# Fitting a nanobody to the helical surface of UPF0122 protein J5906_01910

A surface that mixes oily and charged groups poses two problems at once: a binder must cover the nonpolar side chains while leaving the charges either paired or exposed to water. The site considered here, on UPF0122 protein J5906_01910 from Acidaminococcaceae, was such a surface, with aromatic rings set among acidic and basic residues.

Target sequence, possibly one domain of the protein: MAANDFNDRIRFGSLYETYGALLTKKQQQCLELYFCEDCSLAEVAEEMQVSRQAVHDLLKRVEQTLEHYEKILGFLLRMEKTRKLTEEAEAILDRAEKKQDYKELNRLREILVKLQETQES

Starting nanobody sequence: EVQLVESGGGVVQPGGSLRLSCAASGFGSRPLSSYWYRQAAGIERELIASISGKGFKAYADSVKGRFTISRDNSENTMYLQMNSLRAEDTGLYYCVKYVPSGRGPGVYREVWGQGTLVTVSS

The predicted pose of the binder on its target:
């Protein structure tokens, strides 16, 4: 497993949520034993009947494969952009409702255009 | 109304164990990414563990190998099993989840519990 930083491991989990179905069953089994069931490398190696180094190498290659899918497809990035735009739109609506002040409607229209562009890219 | 309530904190000796619980109410049944943070006095909050919707777990280096995050979807409860506790683990422990904001479909906000105090001292 090449993810050494906590934030990198969180990102790896997000990539697995997004693209995990594209992995082989062997790859999925390895990740799930290691990350979901808290098995050590030695325990994963024993369960899968391979060496500890083979488990480590498999985890590293799977991480690279998932990053490659994201580089090509960009679904995780697109979902994050959508979340941020939606949060800003909600904040604008909230202020408009509370103050009955509609000066930010042009920004809201811009957000709607950006949301369309995010889905079409 | 959605709420998170932590429990299970207390005073333990170094090397001891505690199990924290985070009970969620008002959430839907679909498991969502959830988090444990801690805060020692005078220090910023530290993200220490996460569990994704599919169960993918991640841990900060400071707790890896000693803490285990888990979830019971039937009880809508998340847990943090803390083993081999050290004095530096002392602090206020919070759970965090995303929830619908109630202001429209697809709008989410973070919900924080009030925290549960863990004190590790001899």
């Amino acid at each position: 497993m090449a993810a050494n930083d906590f934030n990198d491991r969180i990102r790896f989990g997000s990539l697995y949520e997004t693209y995990g179905a594209l992995l082989t069953k062997k790859q999925q089994q390895c990740l799930e034993l290691y990350f979901c069931e808290d098995c050590s490398l030695a325990e994963v190696a024993e369960e899968m009947q391979v060496s500890r180094q083979a488990v480590h190498d498999l985890l590293k290659r799977v991480e690279q494969t998932l990053e490659h899918y994201e580089k090509i497809l960009g679904f995780l990035l697109r979902m994050e952009k959508t979340r941020k735009l939606t949060e800003e739109a909600e904040a604008i609506l909230d202020r408009a409702e509370k103050k009955q002040d509609y000066k930010e409607l042009n920004r809201l229209r811009e957000i709607l255009v950006k949301l369309q562009e995010t889905q079409e890219s | 109304e959605v709420q998170l309530v932590e429990s299970g904190g207390g005073v333990v000796q170094p090397g001891g164990s505690l199990r924290l619980s985070c009970a969620a109410s008002g959430f839907g049944s679909r498991p969502l990414s959830s988090y444990w943070y801690r805060q020692a006095a005078g220090i910023e909050r530290e993200l220490i563990a996460s569990i994704s919707g599919k169960g993918f777990k991640a841990y900060a280096d400071s707790v890896k190998g000693r803490f285990t995050i888990s979830r019971d979807n039937s009880e809508n409860t998340m847990y943090l099993q803390m083993n081999s506790l050290r004095a530096e683990d002392t602090g206020l422990y919070y759970c965090v989840k995303y929830v619908p904001s109630g202001r429209g479909p697809g709008v989410y906000r973070e919900v924080w519990g009030q925290g549960t105090l863990v004190t590790v001292s001899s």

All structures were generated by a model, and the effects on binding were predicted from them rather than measured. Residues are numbered sequentially along each chain, without an antibody numbering scheme. The starting nanobody met the target through its framework and two binding loops, CDR2 and CDR3. Each trial made one or two swaps in the baseline, the best design up to that point.

## 1. G53R and R103S

Swapping G53R in CDR2 and R103S in CDR3 left computed binding about level. R53 formed a salt bridge with target E17, while S103 gave up the arginine's bridge to target D94 and most of its contact with E90. One ion pair may have offset the other, and neither swap was kept.

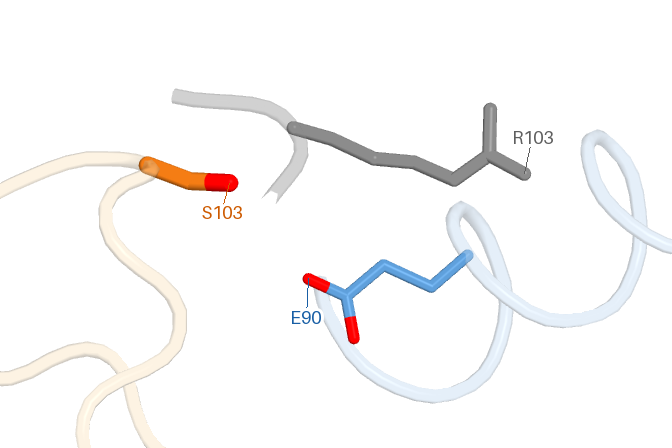
R103S near target E90, with the old binder laid onto the new pose, the old side chain gray, the new one orange and the target blue. Only one of the repeated predictions is pictured each time, with dashes for its possible hydrogen bonds; only those that persist from model to model count as bonds in the text.

## 2. Y59I

The CDR2 swap Y59I produced a predicted gain. Tyrosine's hydrogen bond to target D38 disappeared, and isoleucine only grazed target F6, so the benefit probably arose elsewhere. Binder K57 gained a backbone hydrogen bond to target R9, binder V107 reached target T82, and binder K64 no longer lay near the like charge of R9. I59 entered the baseline.

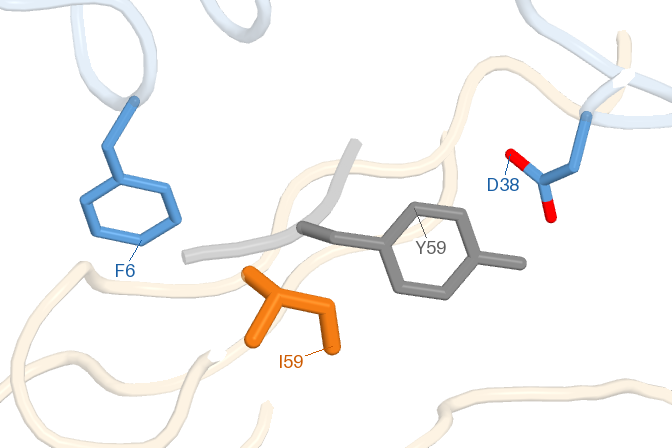
Y59I beside target F6 and D38.

## 3. K54Y and F56A

With K54Y and F56A in CDR2, the nanobody was far less likely to bind, by the model. K54 had rested against target Y16 and E17, and F56 had occupied a largely nonpolar patch formed by target F12, G13, Y16, L31, F35 and C36. The variant could not be placed reliably, so its contacts were unknown. Removing the ring was a plausible cause, though inseparable from K54Y. The baseline stood.

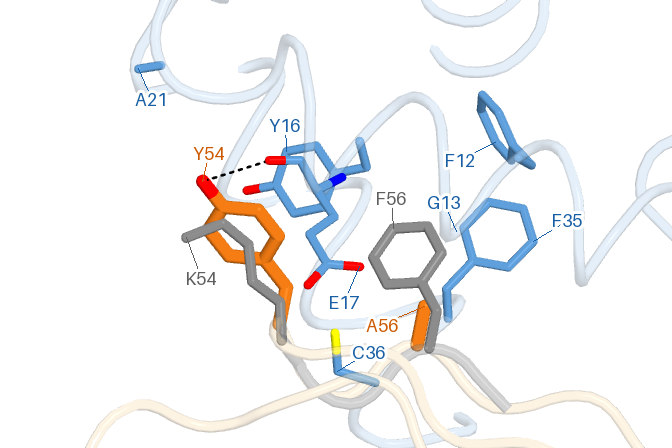
F56A and K54Y with target residues including F12, Y16, E17 and F35.

## 4. E110Q

Computed binding went down with E110Q in CDR3. The glutamate had formed a salt bridge with target R83 despite lying near the negative target E87. Neutral glutamine removed both attraction and repulsion, and binder V107 also lost contact with target T82. The bridge appeared to be worth the nearby like charge, and E110 stayed.

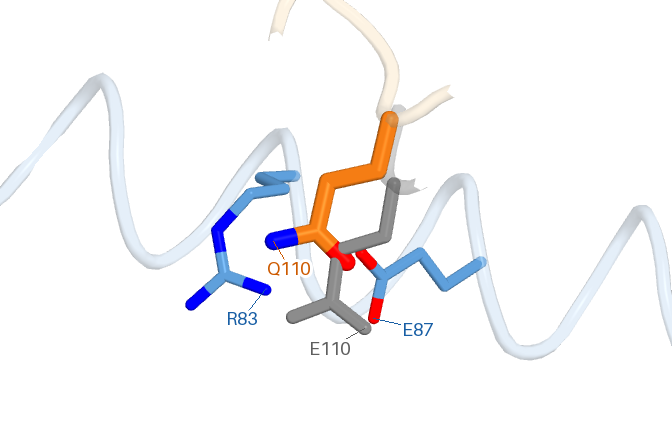
E110Q with target R83 and E87.

## 5. K54R and R109K

Together, K54R in CDR2 and R109K in CDR3 made little predicted difference. Arginine reproduced the lysine's contacts with target Y16 and E17, including the backbone hydrogen bond, while binder position 109 remained at the fringe near target E87. Both swaps conserved charge, which may explain the tolerance. Neither was adopted.

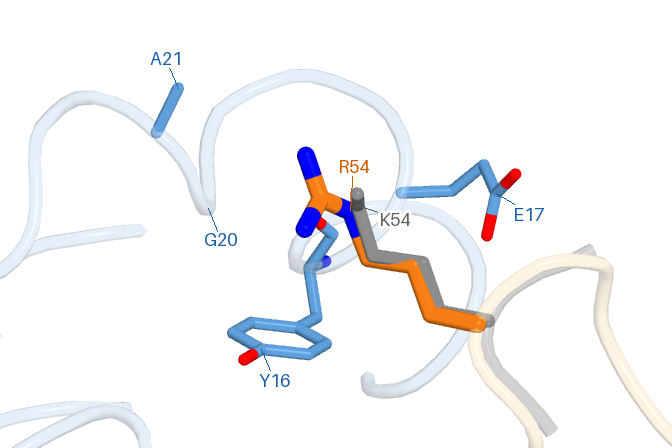
K54R beside target Y16, E17, G20 and A21.

## 6. Y98R and G106D

The modelled interaction held roughly steady after the CDR3 swaps Y98R and G106D. Y98 had leaned on target R83, whereas arginine bridged to target E80 but brought its positive charge close to R83. D106 added contact with target M79. The benefits and costs may have cancelled, and the baseline was unchanged.

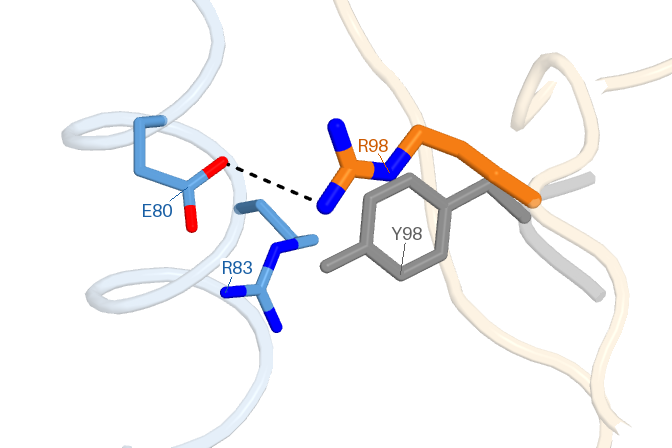
Y98R with target E80 and R83.

## 7. G102P and G104L

Replacing two CDR3 glycines, through G102P and G104L, strengthened the modelled interaction. Neither glycine had touched the target consistently, nor did the proline, but L104 settled against target E90. Binder S101 gained a hydrogen bond to E90, and binder R103 traded its salt bridge there for bridges to target D94 and E97, although V107 left target T82.

Glycine permits many backbone conformations, so its replacement may have steadied the loop. The two contributions could not be separated, and both swaps were carried forward.

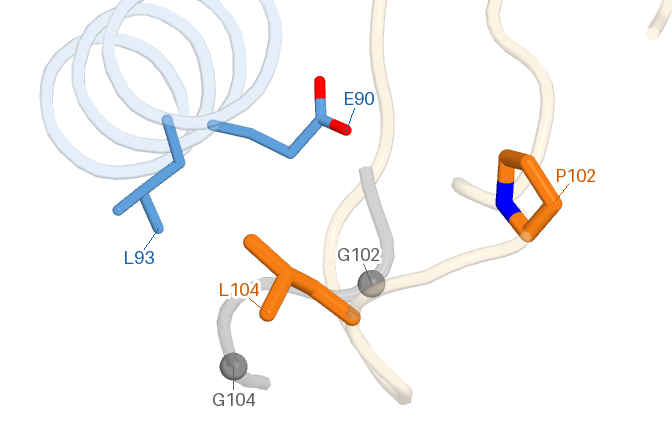
G104L and G102P near target E90 and L93, with the old binder overlaid on the new pose.

## 8. I59L and Y108F

After I59L in CDR2 and Y108F in CDR3, the design was about as likely to bind, by the model. Leucine brushed target F6 as isoleucine had, and the ring at binder position 108 remained marginal, near target R83 and E87. These conservative swaps at the interface edge were not retained.

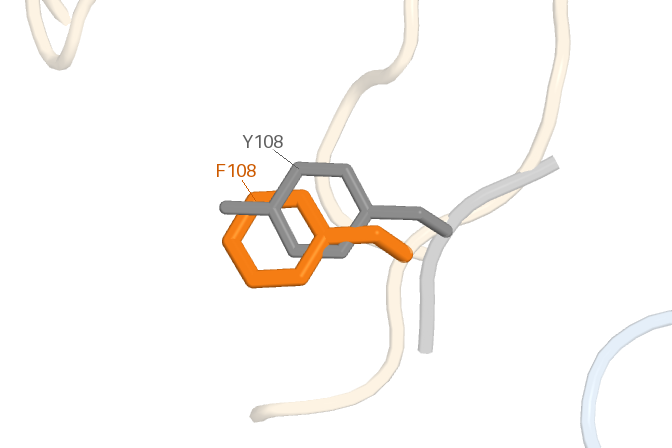
Y108F, with no target residue close enough to be drawn.

## 9. F56N and Y108T

A large predicted loss followed F56N in CDR2 and Y108T in CDR3. Asparagine made hydrogen bonds to target E17 and the backbone of G13, but of the ring's former partners it lay against only F35. Nearby, binder K54 lost target Y16, and binder K57 lost its salt bridge to target D38.

Since position 108 was peripheral before and after, the likelier explanation was that the new polar bonds could not repay the lost nonpolar burial. Both swaps were discarded.

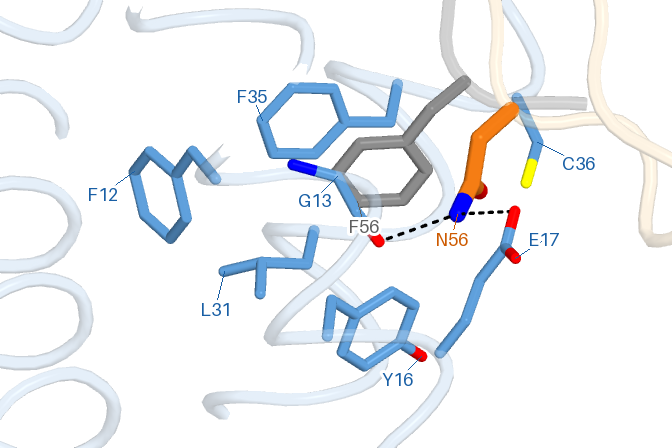
F56N among target residues including G13, Y16, E17 and F35.

## 10. L104I and V107Y

The CDR3 pair L104I and V107Y brought no clear predicted gain or loss. Binder residue 104 shifted from target E90 to T86, and tyrosine met T86 much as valine had. Binder R103 added contacts with target L93 and D94. The extra bulk and contact evidently offered little, and the baseline remained.

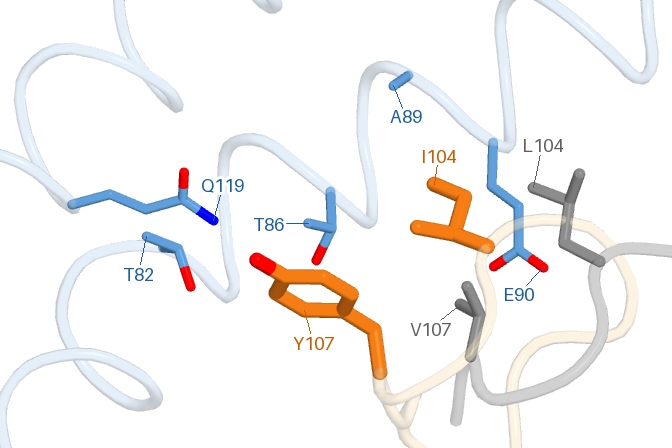
V107Y and L104I near target T82, T86 and E90, with the old binder overlaid on the new pose.

## 11. S52G and S101R

Computed binding went up with S52G in CDR2 and S101R in CDR3. Glycine surrendered the serine's hydrogen bond to target E17. At position 101, a hydrogen bond to target E90 became a salt bridge, and the long arginine lay along target T86 and E90. Binder L47 and A58 also reached target I10, while binder R103 lost its bridges to target D94 and E97.

The new ion pair, the closer nonpolar fit, or both could have accounted for the gain. The two swaps joined the baseline.

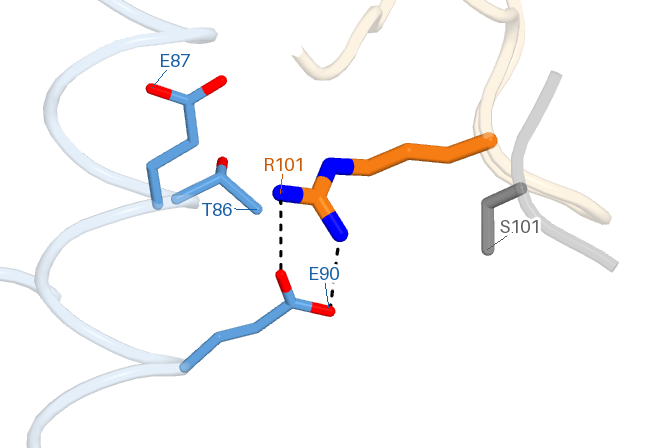
S101R with target T86, E87 and E90, with the old binder overlaid on the new pose.

## 12. K54F and R109L

Combining K54F in CDR2 with R109L in CDR3 made the modelled interaction much weaker. Phenylalanine still touched target Y16 and E17 but lacked the backbone hydrogen bond to E17, and binder A58 lost target R9 and I10. Position 109 stayed peripheral. Each swap removed a positive charge near a target glutamate, which may have contributed. Neither was kept.

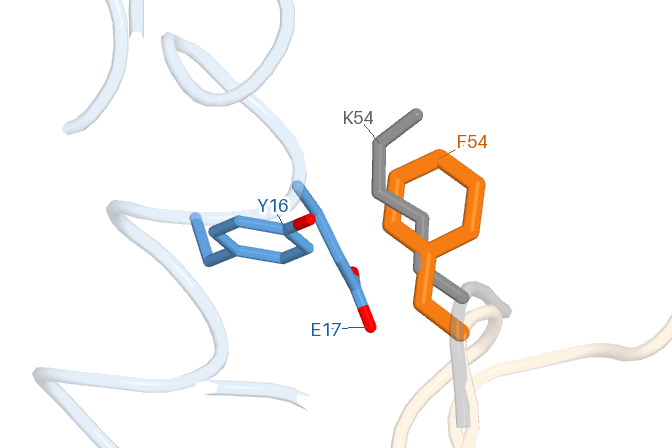
K54F beside target Y16 and E17.

## 13. K54M and R101S

The swaps K54M in CDR2 and R101S in CDR3 gave a predicted loss. Methionine preserved the lysine's contacts without its charge, while serine reduced the salt bridge with target E90 to a hydrogen bond. Binder Y98 also lost a hydrogen bond to target R83. This was consistent with a useful role for R101, though K54M clouded the comparison. The baseline stood.

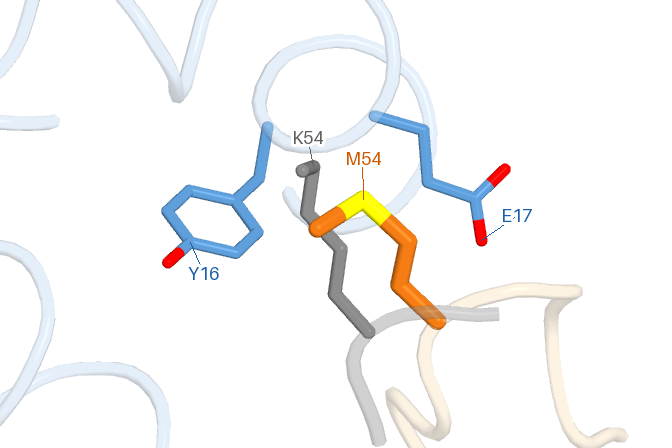
K54M beside target Y16 and E17.

## 14. I59Y and Y108F

With I59Y in CDR2 and Y108F in CDR3, the nanobody was less likely to bind, by the model. Both positions made only glancing contacts before and after, which explained little. Elsewhere, binder L47 lost target I10, and binder Y98 lost its hydrogen bond to target R83. Trials 2 and 8 pointed to the restored Y59 as the more probable cause. Both swaps were dropped.

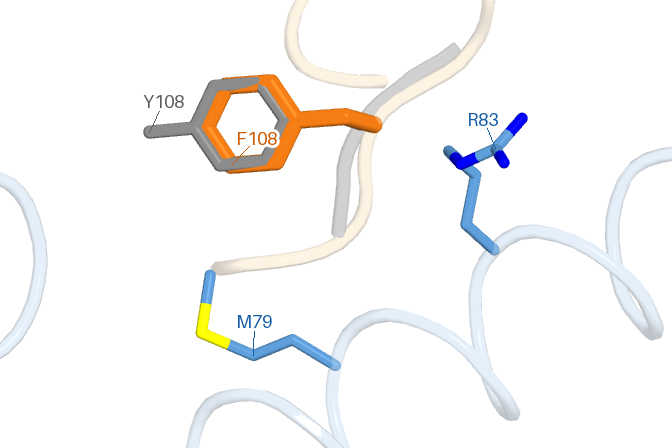
Y108F near target M79 and R83.

## 15. F56L

On its own, F56L in CDR2 sent computed binding sharply down. Leucine reached nearly the same target patch, exchanging R9 for C36, and binder A58 lost target I10. So modest a change in contacts did not explain the size of the loss. The broad, flat ring presumably filled the space better than a smaller, branched chain. F56 was retained.

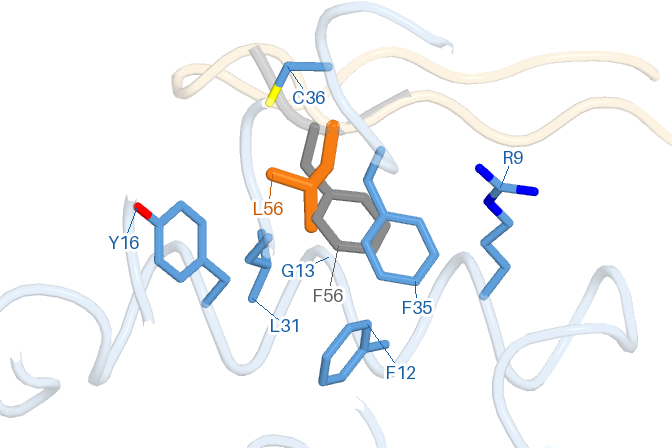
F56L among target R9, F12, G13, Y16, L31, F35 and C36.

## 16. K54V and K57M

The modelled interaction got weaker with the CDR2 swaps K54V and K57M. Valine maintained the contacts with target Y16 and E17. Methionine kept the main-chain pairing with target F35 and gained a backbone hydrogen bond to target R9, but lost the salt bridge to D38 and the hydrogen bond to the C36 backbone. Losing these polar contacts probably mattered, although K54V also removed a charge. The baseline was kept.

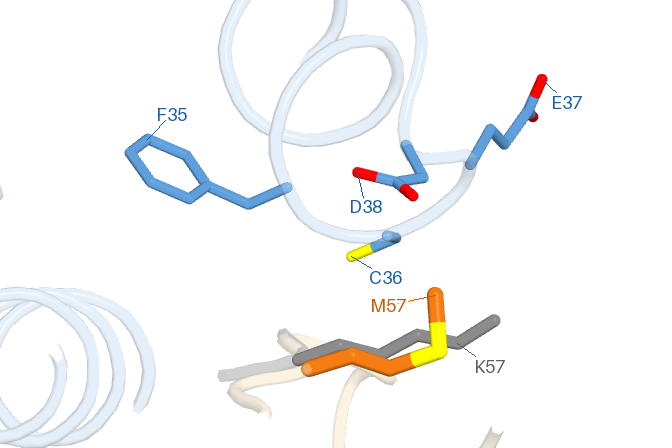
K57M with target F35, C36, E37 and D38.

## The resulting design and what the target favored

The best design came from trial 11 and carried S52G, Y59I, S101R, G102P and G104L. By the model, it was far more likely to bind than the starting nanobody, and its interface was predicted with confidence.

Final sequence: EVQLVESGGGVVQPGGSLRLSCAASGFGSRPLSSYWYRQAAGIERELIASIGGKGFKAIADSVKGRFTISRDNSENTMYLQMNSLRAEDTGLYYCVKYVPRPRLPGVYREVWGQGTLVTVSS

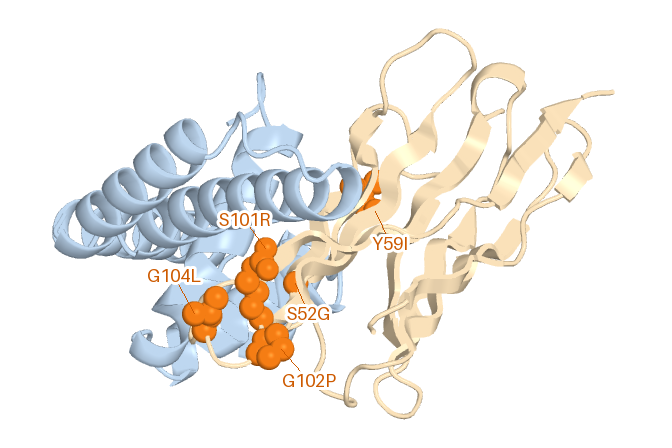
The final complex, with the target pale blue, the binder pale orange and the side chains that differ from the start as orange spheres.

Above all, the predictions favored phenylalanine at binder position 56, seated among target F12, G13, Y16, L31 and F35. Every design that replaced it suffered a large predicted loss, even with leucine as the only swap. Binder L47, A58 and A60 extended the nonpolar contact over the region of target F6 and I10, and position 59 did better with a branched aliphatic side chain than with tyrosine.

Around this core, the predictions favored complementary charges: lysine or arginine at binder position 54 near target E17, K57 against target D38, R101 against target E90, and E110 against target R83. Only the last was tested in isolation. In CDR3, P102 and L104 together were preferred to glycines, while positions 107 to 109 tolerated some variation without benefit. The changes to avoid, by the model, were removing the ring at position 56 and neutralizing the charged side chains that faced opposite charges on the target.